Side-chain changes in a nanobody against a DNA methylase

The target is a DNA methylase from Methylophilaceae, or possibly one domain of it. The site spans helices and loops that mix charged, polar and hydrophobic residues.

Target sequence: MMRKKISAKDLNIKVDSGKEQALFKWFLASYLFGHRISQQIAVRTWQVFMDNGLTSAQKIAGQSWQHLVDLLGEGHYKRYDESTARNLLEMATFLQIRYQGKISHLIQTADNKNALSAKLQEIKGVGPKVSEIFLREIRL

Starting nanobody: QVQLVESGGGLVQAEGSLRLSCLVSGDTISDNVLGWYRQAPGKQREFVARIDWADRTEYADSVRGRFTISKDNSKKTLYLQMGSLQPEDTAVYYCRLKSYYTYWGQGTQVTVSS

This is the structural model for those sequences.
């Protein structure tokens, strides 16, 4: 039990820039870390998504379910790949409809971290753990 | 460096009108939530109106129907059209920009005489 929690800085994500791509990259990382999957698998899978340009809700929503399953498989994220692929598509569509595809817009609607956590948990596949991981790096 | 500068405040008689402006520099306003807040002497700052990236608006009950928030993205300017002004509208009015961070202007005084 000597591994530290993976931070946005460890993934070279400049969350403090406030830029949408950085915020979404960290949100996607938090999404993948917030389940019962090893950190090594979650980081590998996140990197597969980054290498394939899946750095926005629009890019994810444009994928087929099968392609997302295949990318999860490349990351060895296999136990829940089919449900995670569906949840990722639902998450991306929710952001497109409600927030013009921008996690920054969701953040802008919350005045404090408690309100932000509640709004994040309206997203399919975002429970208390995903929200907690994401909020470690967010400064309101 | 994001800066917000309010203007258009002043002294006006009851039932009069004023238009406040807020010029934003150092960022765009099209992707952000903007709003007006006000603070009367001895009171806490209170919400007046806000407008989001989709031009959806929200108003405090005390100003609904009398005030209109709007913006011009190309001019990076937020507006507050205030009509039917009453003495209780007397306050310093602040412009607020909510991006990832929150930014405030210095405020502009509105004084409504009876």
């Amino acid at each position: 039990m000597m591994r530290k929690k993976i931070s946005a800085k460890d993934l070279n994500i400049k969350v403090d820039s406030g830029k949408e791509q950085a915020l979404f990259k960290w949100f996607l990382a938090s999404y993948l870390f917030g389940h019962r999957i090893s950190q090594q698998i979650a980081v590998r899978t996140w990197q597969v998504f980054m290498d394939n340009g899946l750095t926005s809700a629009q890019k994810i929503a444009g994928q087929s379910w099968q392609h997302l399953v295949d990318l999860l498989g490349e990351g060895h994220y296999k136990r829940y790949d089919e449900s995670t692929a569906r949840n990722l598509l639902e998450m991306a569509t929710f952001l497109q409809i409600r927030y013009q595809g921008k996690i920054s817009h969701l953040i802008q609607t919350a005045d404090n971290k408690n309100a932000l956590s509640a709004k994040l948990q309206e997203i399919k596949g975002v429970g208390p753990k995903v929200s907690e991981i994401f909020l470690r790096e967010i400064r309101l | 460096q994001v800066q917000l500068v309010e203007s258009g405040g002043g002294l006006v008689q009851a039932e009069g009108s004023l238009r406040l402006s807020c010029l934003v520099s150092g960022d765009t306003i099209s992707d952000n939530v903007l709003g007006w807040y006000r603070q009367a002497p001895g009171k806490q700052r209170e919400f007046v109106a806000r407008i989001d990236w989709a031009d959806r608006t929200e108003y405090a009950d005390s100003v609904r129907g009398r005030f209109t928030i709007s913006k011009d993205n190309s001019k990076k300017t937020l507006y507050l059209q205030m009509g039917s002004l009453q003495p209780e509208d007397t306050a310093v009015y602040y412009c607020r920009l909510k991006s990832y961070y929150t930014y405030w202007g210095q405020g502009t005084q509105v004084t409504v005489s009876s």

Numbering runs sequentially along each chain, without an antibody scheme. Every structure and outcome here comes from prediction, and no affinity has been measured. Each variant alters the nanobody's parent sequence, meaning the best design so far.

1. What happens with D31S and W53K? In CDR1, D31 forms a salt bridge with target K102 and backbone hydrogen bonds to H105 and Q108. In CDR2, W53 lies against target Y99, Q100, H105 and T109. The variant ranks far worse and cannot be placed reliably. Losing both a charge pair and a broad ring is the likely cause, though their shares are unknown.

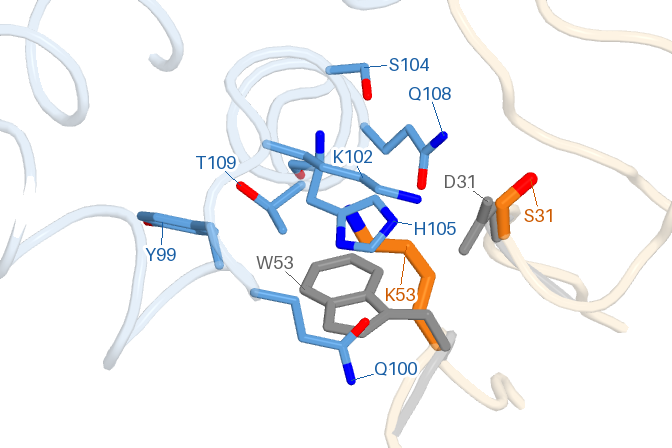
D31S and W53K are overlaid on the parent's pose near target Y99, K102 and H105, with old side chains gray, new ones orange and target residues blue. The close-ups each come from a single predicted structure, whose polar contacts are dashed; the text goes by what most predictions agree on, which may be fewer bonds.

2. How does V33N fare, given that this CDR1 valine rests against target Q108? The change is computed to be favorable and enters the parent sequence. N33 makes a backbone hydrogen bond to Q108, while binder D31 gains packing with target H105 and binder Y100 with target I107. The gain may reflect a small resettling of the interface.

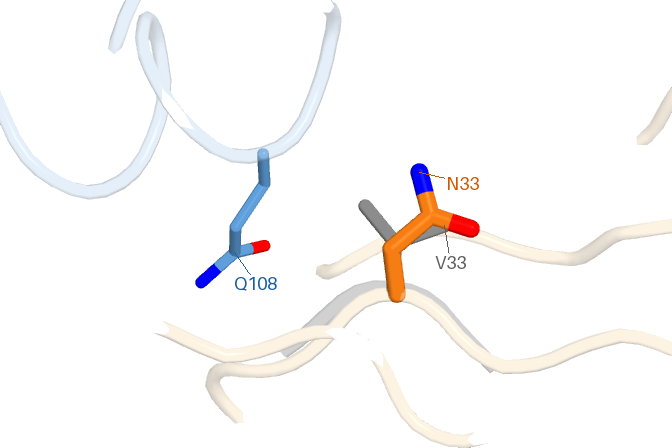
V33N is shown beside target Q108.

3. What do D31G and Y101F do together? D31 engages target K102, H105 and Q108, and Y101 in CDR3 hydrogen-bonds to the backbone of target D16. The pair ranks much worse, leaving the binding geometry uncertain. It deletes a carboxylate and a hydroxyl, and either loss could be responsible.

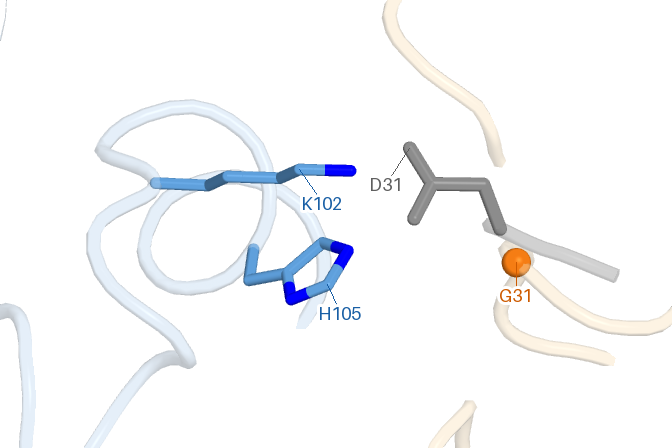
D31G is shown with target K102 and H105.

4. What about Y100F with Y101F? These CDR3 tyrosines hydrogen-bond to the target backbone at R139 and D16, respectively, and Y100 also nestles against G18, L23, I107 and I138. The variant is computed to be strongly unfavorable. F100 keeps most of that packing and adds target V15, but F101 only grazes D16, and both hydrogen bonds vanish. This suggests that at least one hydroxyl matters.

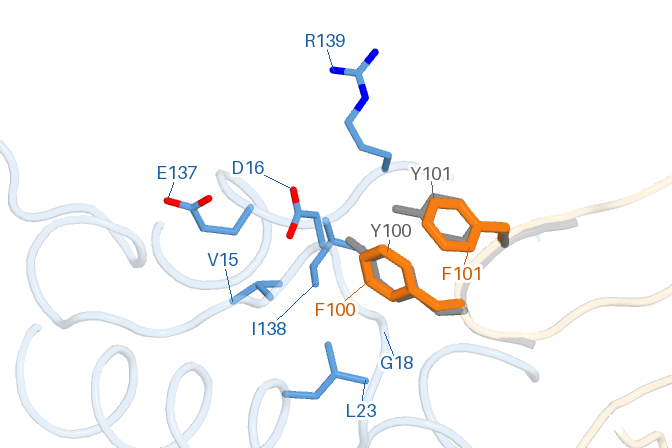
Y100F and Y101F are shown among target V15, D16, L23, I138 and R139.

5. How does D31N with K98L compare? D31 pairs with target K102, while K98 in CDR3 leans on target Q108. This variant ranks far worse and yields no dependable pose. Asparagine cannot preserve the salt bridge, a plausible cause, but the leucine may also contribute.

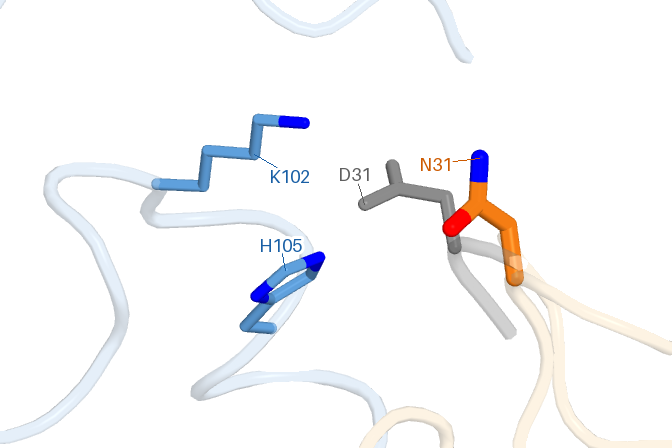
D31N appears next to target K102 and H105.

6. What follows from S99Y, at a CDR3 serine that only brushes target Q108? The change is computed to be highly unfavorable, and the nanobody's placement becomes unclear. A bulky ring may crowd the interface or reshape the loop carrying binder Y100 and Y101.

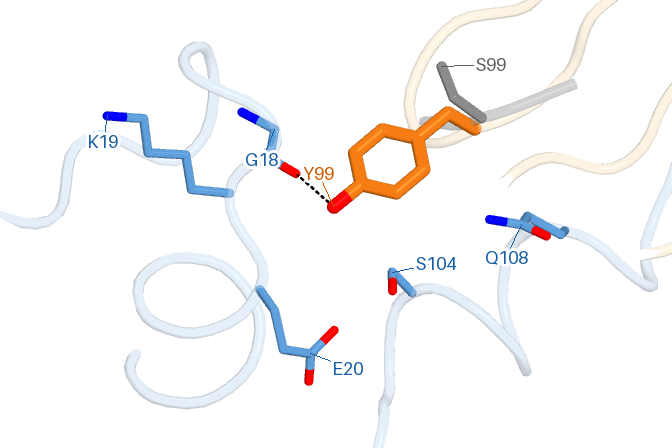
S99Y is shown near target G18, K19, E20 and Q108.

7. Where do N33Q and Y100K lead? N33 has its backbone hydrogen bond to target Q108, and Y100 covers the patch around target L23 and I138. The variant ranks much worse, with no trustworthy arrangement of the complex. Lysine probably suits that hydrophobic patch poorly, although the glutamine's effect cannot be separated.

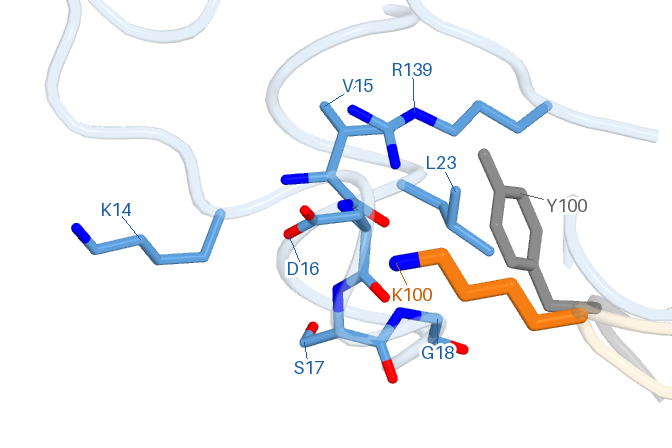
Y100K is overlaid on the parent's pose near target G18, L23 and R139.

8. What is the effect of Y101G, where the tyrosine bonds to the backbone of target D16? Alone, it ranks far worse, and no reliable pose emerges. Glycine removes both ring and hydroxyl, which probably costs an anchor and may loosen CDR3.

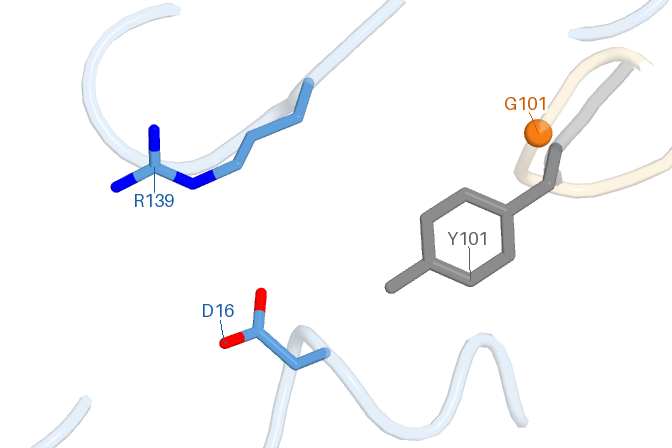
Y101G is shown with target D16 and R139.

9. How does N33Y perform, replacing the asparagine that bonds to target Q108? It ranks about the same, so the parent sequence keeps N33. Y33 lies against target Q108 and T109, and binder W53 gains a hydrogen bond to Q108, but binder Y100 loses touch with target I107. The position seems to have room for a ring, with gains and losses roughly balancing.

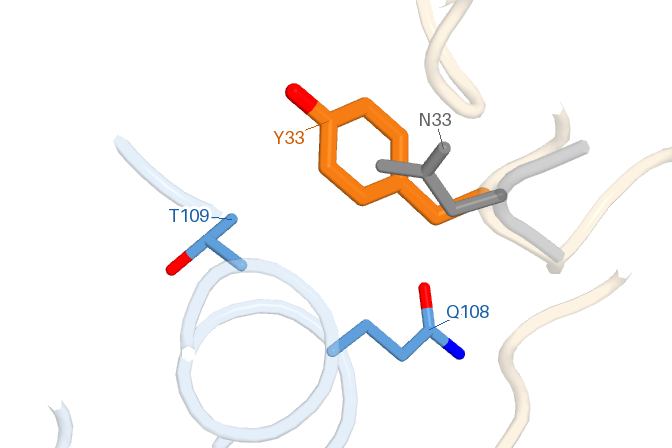
N33Y appears beside target Q108 and T109.

10. What comes of N32D with Y100K? N32 in CDR1 now scarcely reaches target Q108, whereas Y100 contacts the hydrophobic patch and the R139 backbone. The pair is computed to be very unfavorable, without a well-defined pose. Y100K is shared with variant 7, making it the likelier cause, though it is never tested alone.

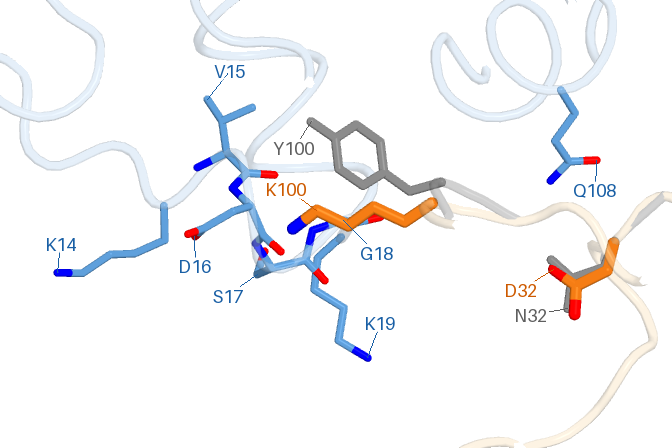
N32D and Y100K are overlaid on the parent's pose near target V15, G18 and Q108.

11. And N32V with N33I? The first asparagine skims target Q108, and the second makes a backbone hydrogen bond to it. The variant ranks better, and both changes join the parent sequence. V32 stays marginal, I33 fits against target Q108 and T109, and binder W53 hydrogen-bonds to Q108. Binder D31 and Y100 lose their packing with target H105 and I107, respectively. N33Y makes similar contacts without a gain, so contacts alone do not explain this result.

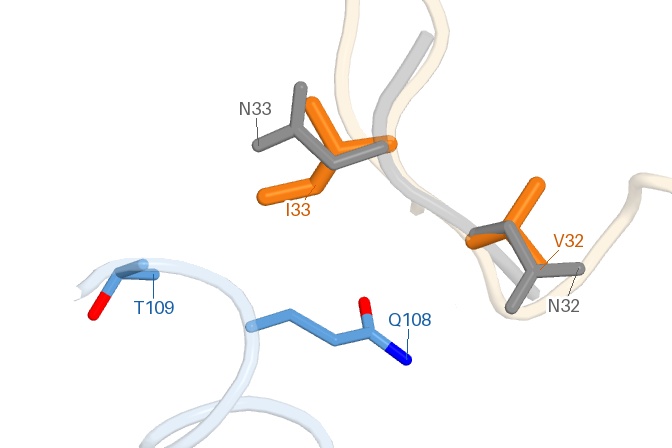
N32V and N33I are shown with target Q108 and T109.

12. What does Y100D do? The tyrosine touches target G18, L23 and I138 and bonds to the R139 backbone. The change ranks far worse and leaves the pose unresolved. A short, charged side chain presumably can neither cover the nonpolar surface nor reach that backbone.

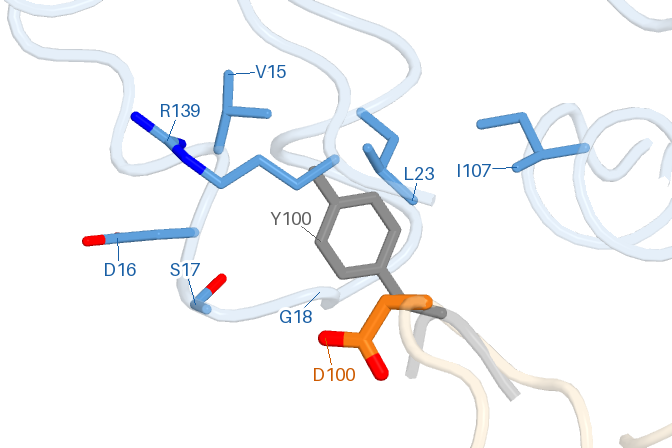
Y100D is shown among target G18, L23, I107 and R139.

13. How do K98V and Y101W fare? K98 rests on target Q108, and Y101 bonds to the backbone of target D16. Together the changes are computed to be strongly unfavorable. V98 still meets Q108, while W101 lies against target R139 and lacks the D16 bond. That missing bond is a reasonable suspect, though losing the long lysine may matter too.

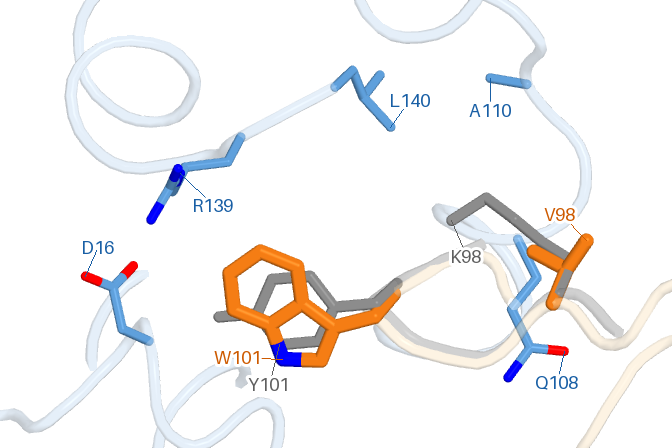
K98V and Y101W appear with target D16, Q108 and R139.

14. What if W53H and K98H are combined? W53 spans target Y99, Q100 and H105 and hydrogen-bonds to Q108, which binder K98 also touches. The variant ranks much worse and has no convincing placement. Histidine may be too small to replace the tryptophan, too short to replace the lysine, or both.

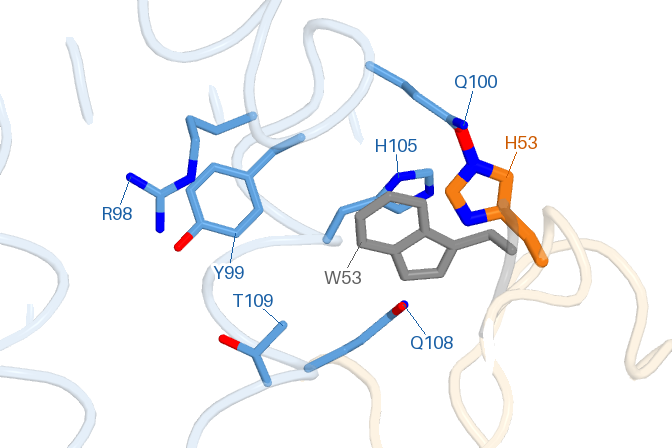
W53H is shown near target Y99, Q100, H105 and Q108.

15. What results from R56K and K98R? Binder R56 in CDR2 only grazes target R98, and binder K98 sits against target Q108. The pair is computed to be favorable, and both changes are kept. K56 makes no lasting contact, while the binder's new R98 retains the Q108 packing and hydrogen-bonds to the backbone of target I107 and A110. Arginine's several donors plausibly explain the gain, though neither change is tested alone.

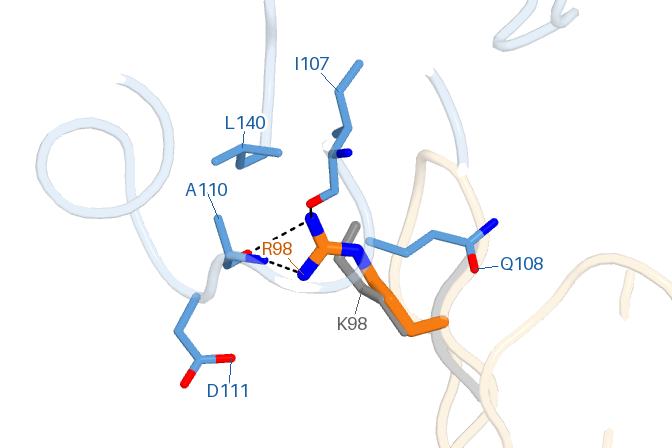
K98R is shown with target I107, Q108 and A110.

Variant 15 is the best design overall. It carries N32V, V33I, R56K and K98R, ranks far better than the start, and has a confidently predicted interface.

Final nanobody: QVQLVESGGGLVQAEGSLRLSCLVSGDTISDVILGWYRQAPGKQREFVARIDWADKTEYADSVRGRFTISKDNSKKTLYLQMGSLQPEDTAVYYCRLRSYYTYWGQGTQVTVSS

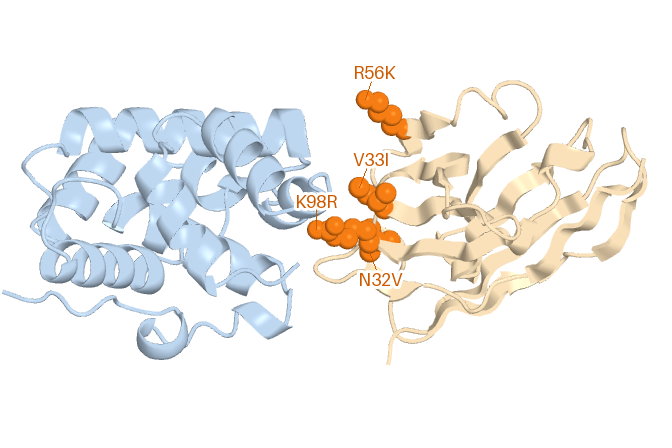
The whole final complex shows the target in pale blue and the nanobody in pale orange, with side chains that differ from the start as orange spheres.

The predictions favor a binder that surrounds target Q108 and hydrogen-bonds to exposed target backbone. In CDR1 and CDR2, that means an acidic D31 facing target K102 and a broad W53 ring across target Y99, Q100 and H105, although both are changed only in pairs. Binder position 33 accepts varied side chains, with isoleucine alongside V32 ranking best.

In CDR3, the predictions favor arginine at 98 to reach the backbone of target I107 and A110, a small serine at 99, and tyrosines at 100 and 101. Y100 covers the patch at target L23 and I138 and bonds to R139, while Y101 bonds to D16. They disfavor a bulky ring at 99, charge at 100, glycine at 101 and the loss of both tyrosine hydroxyls.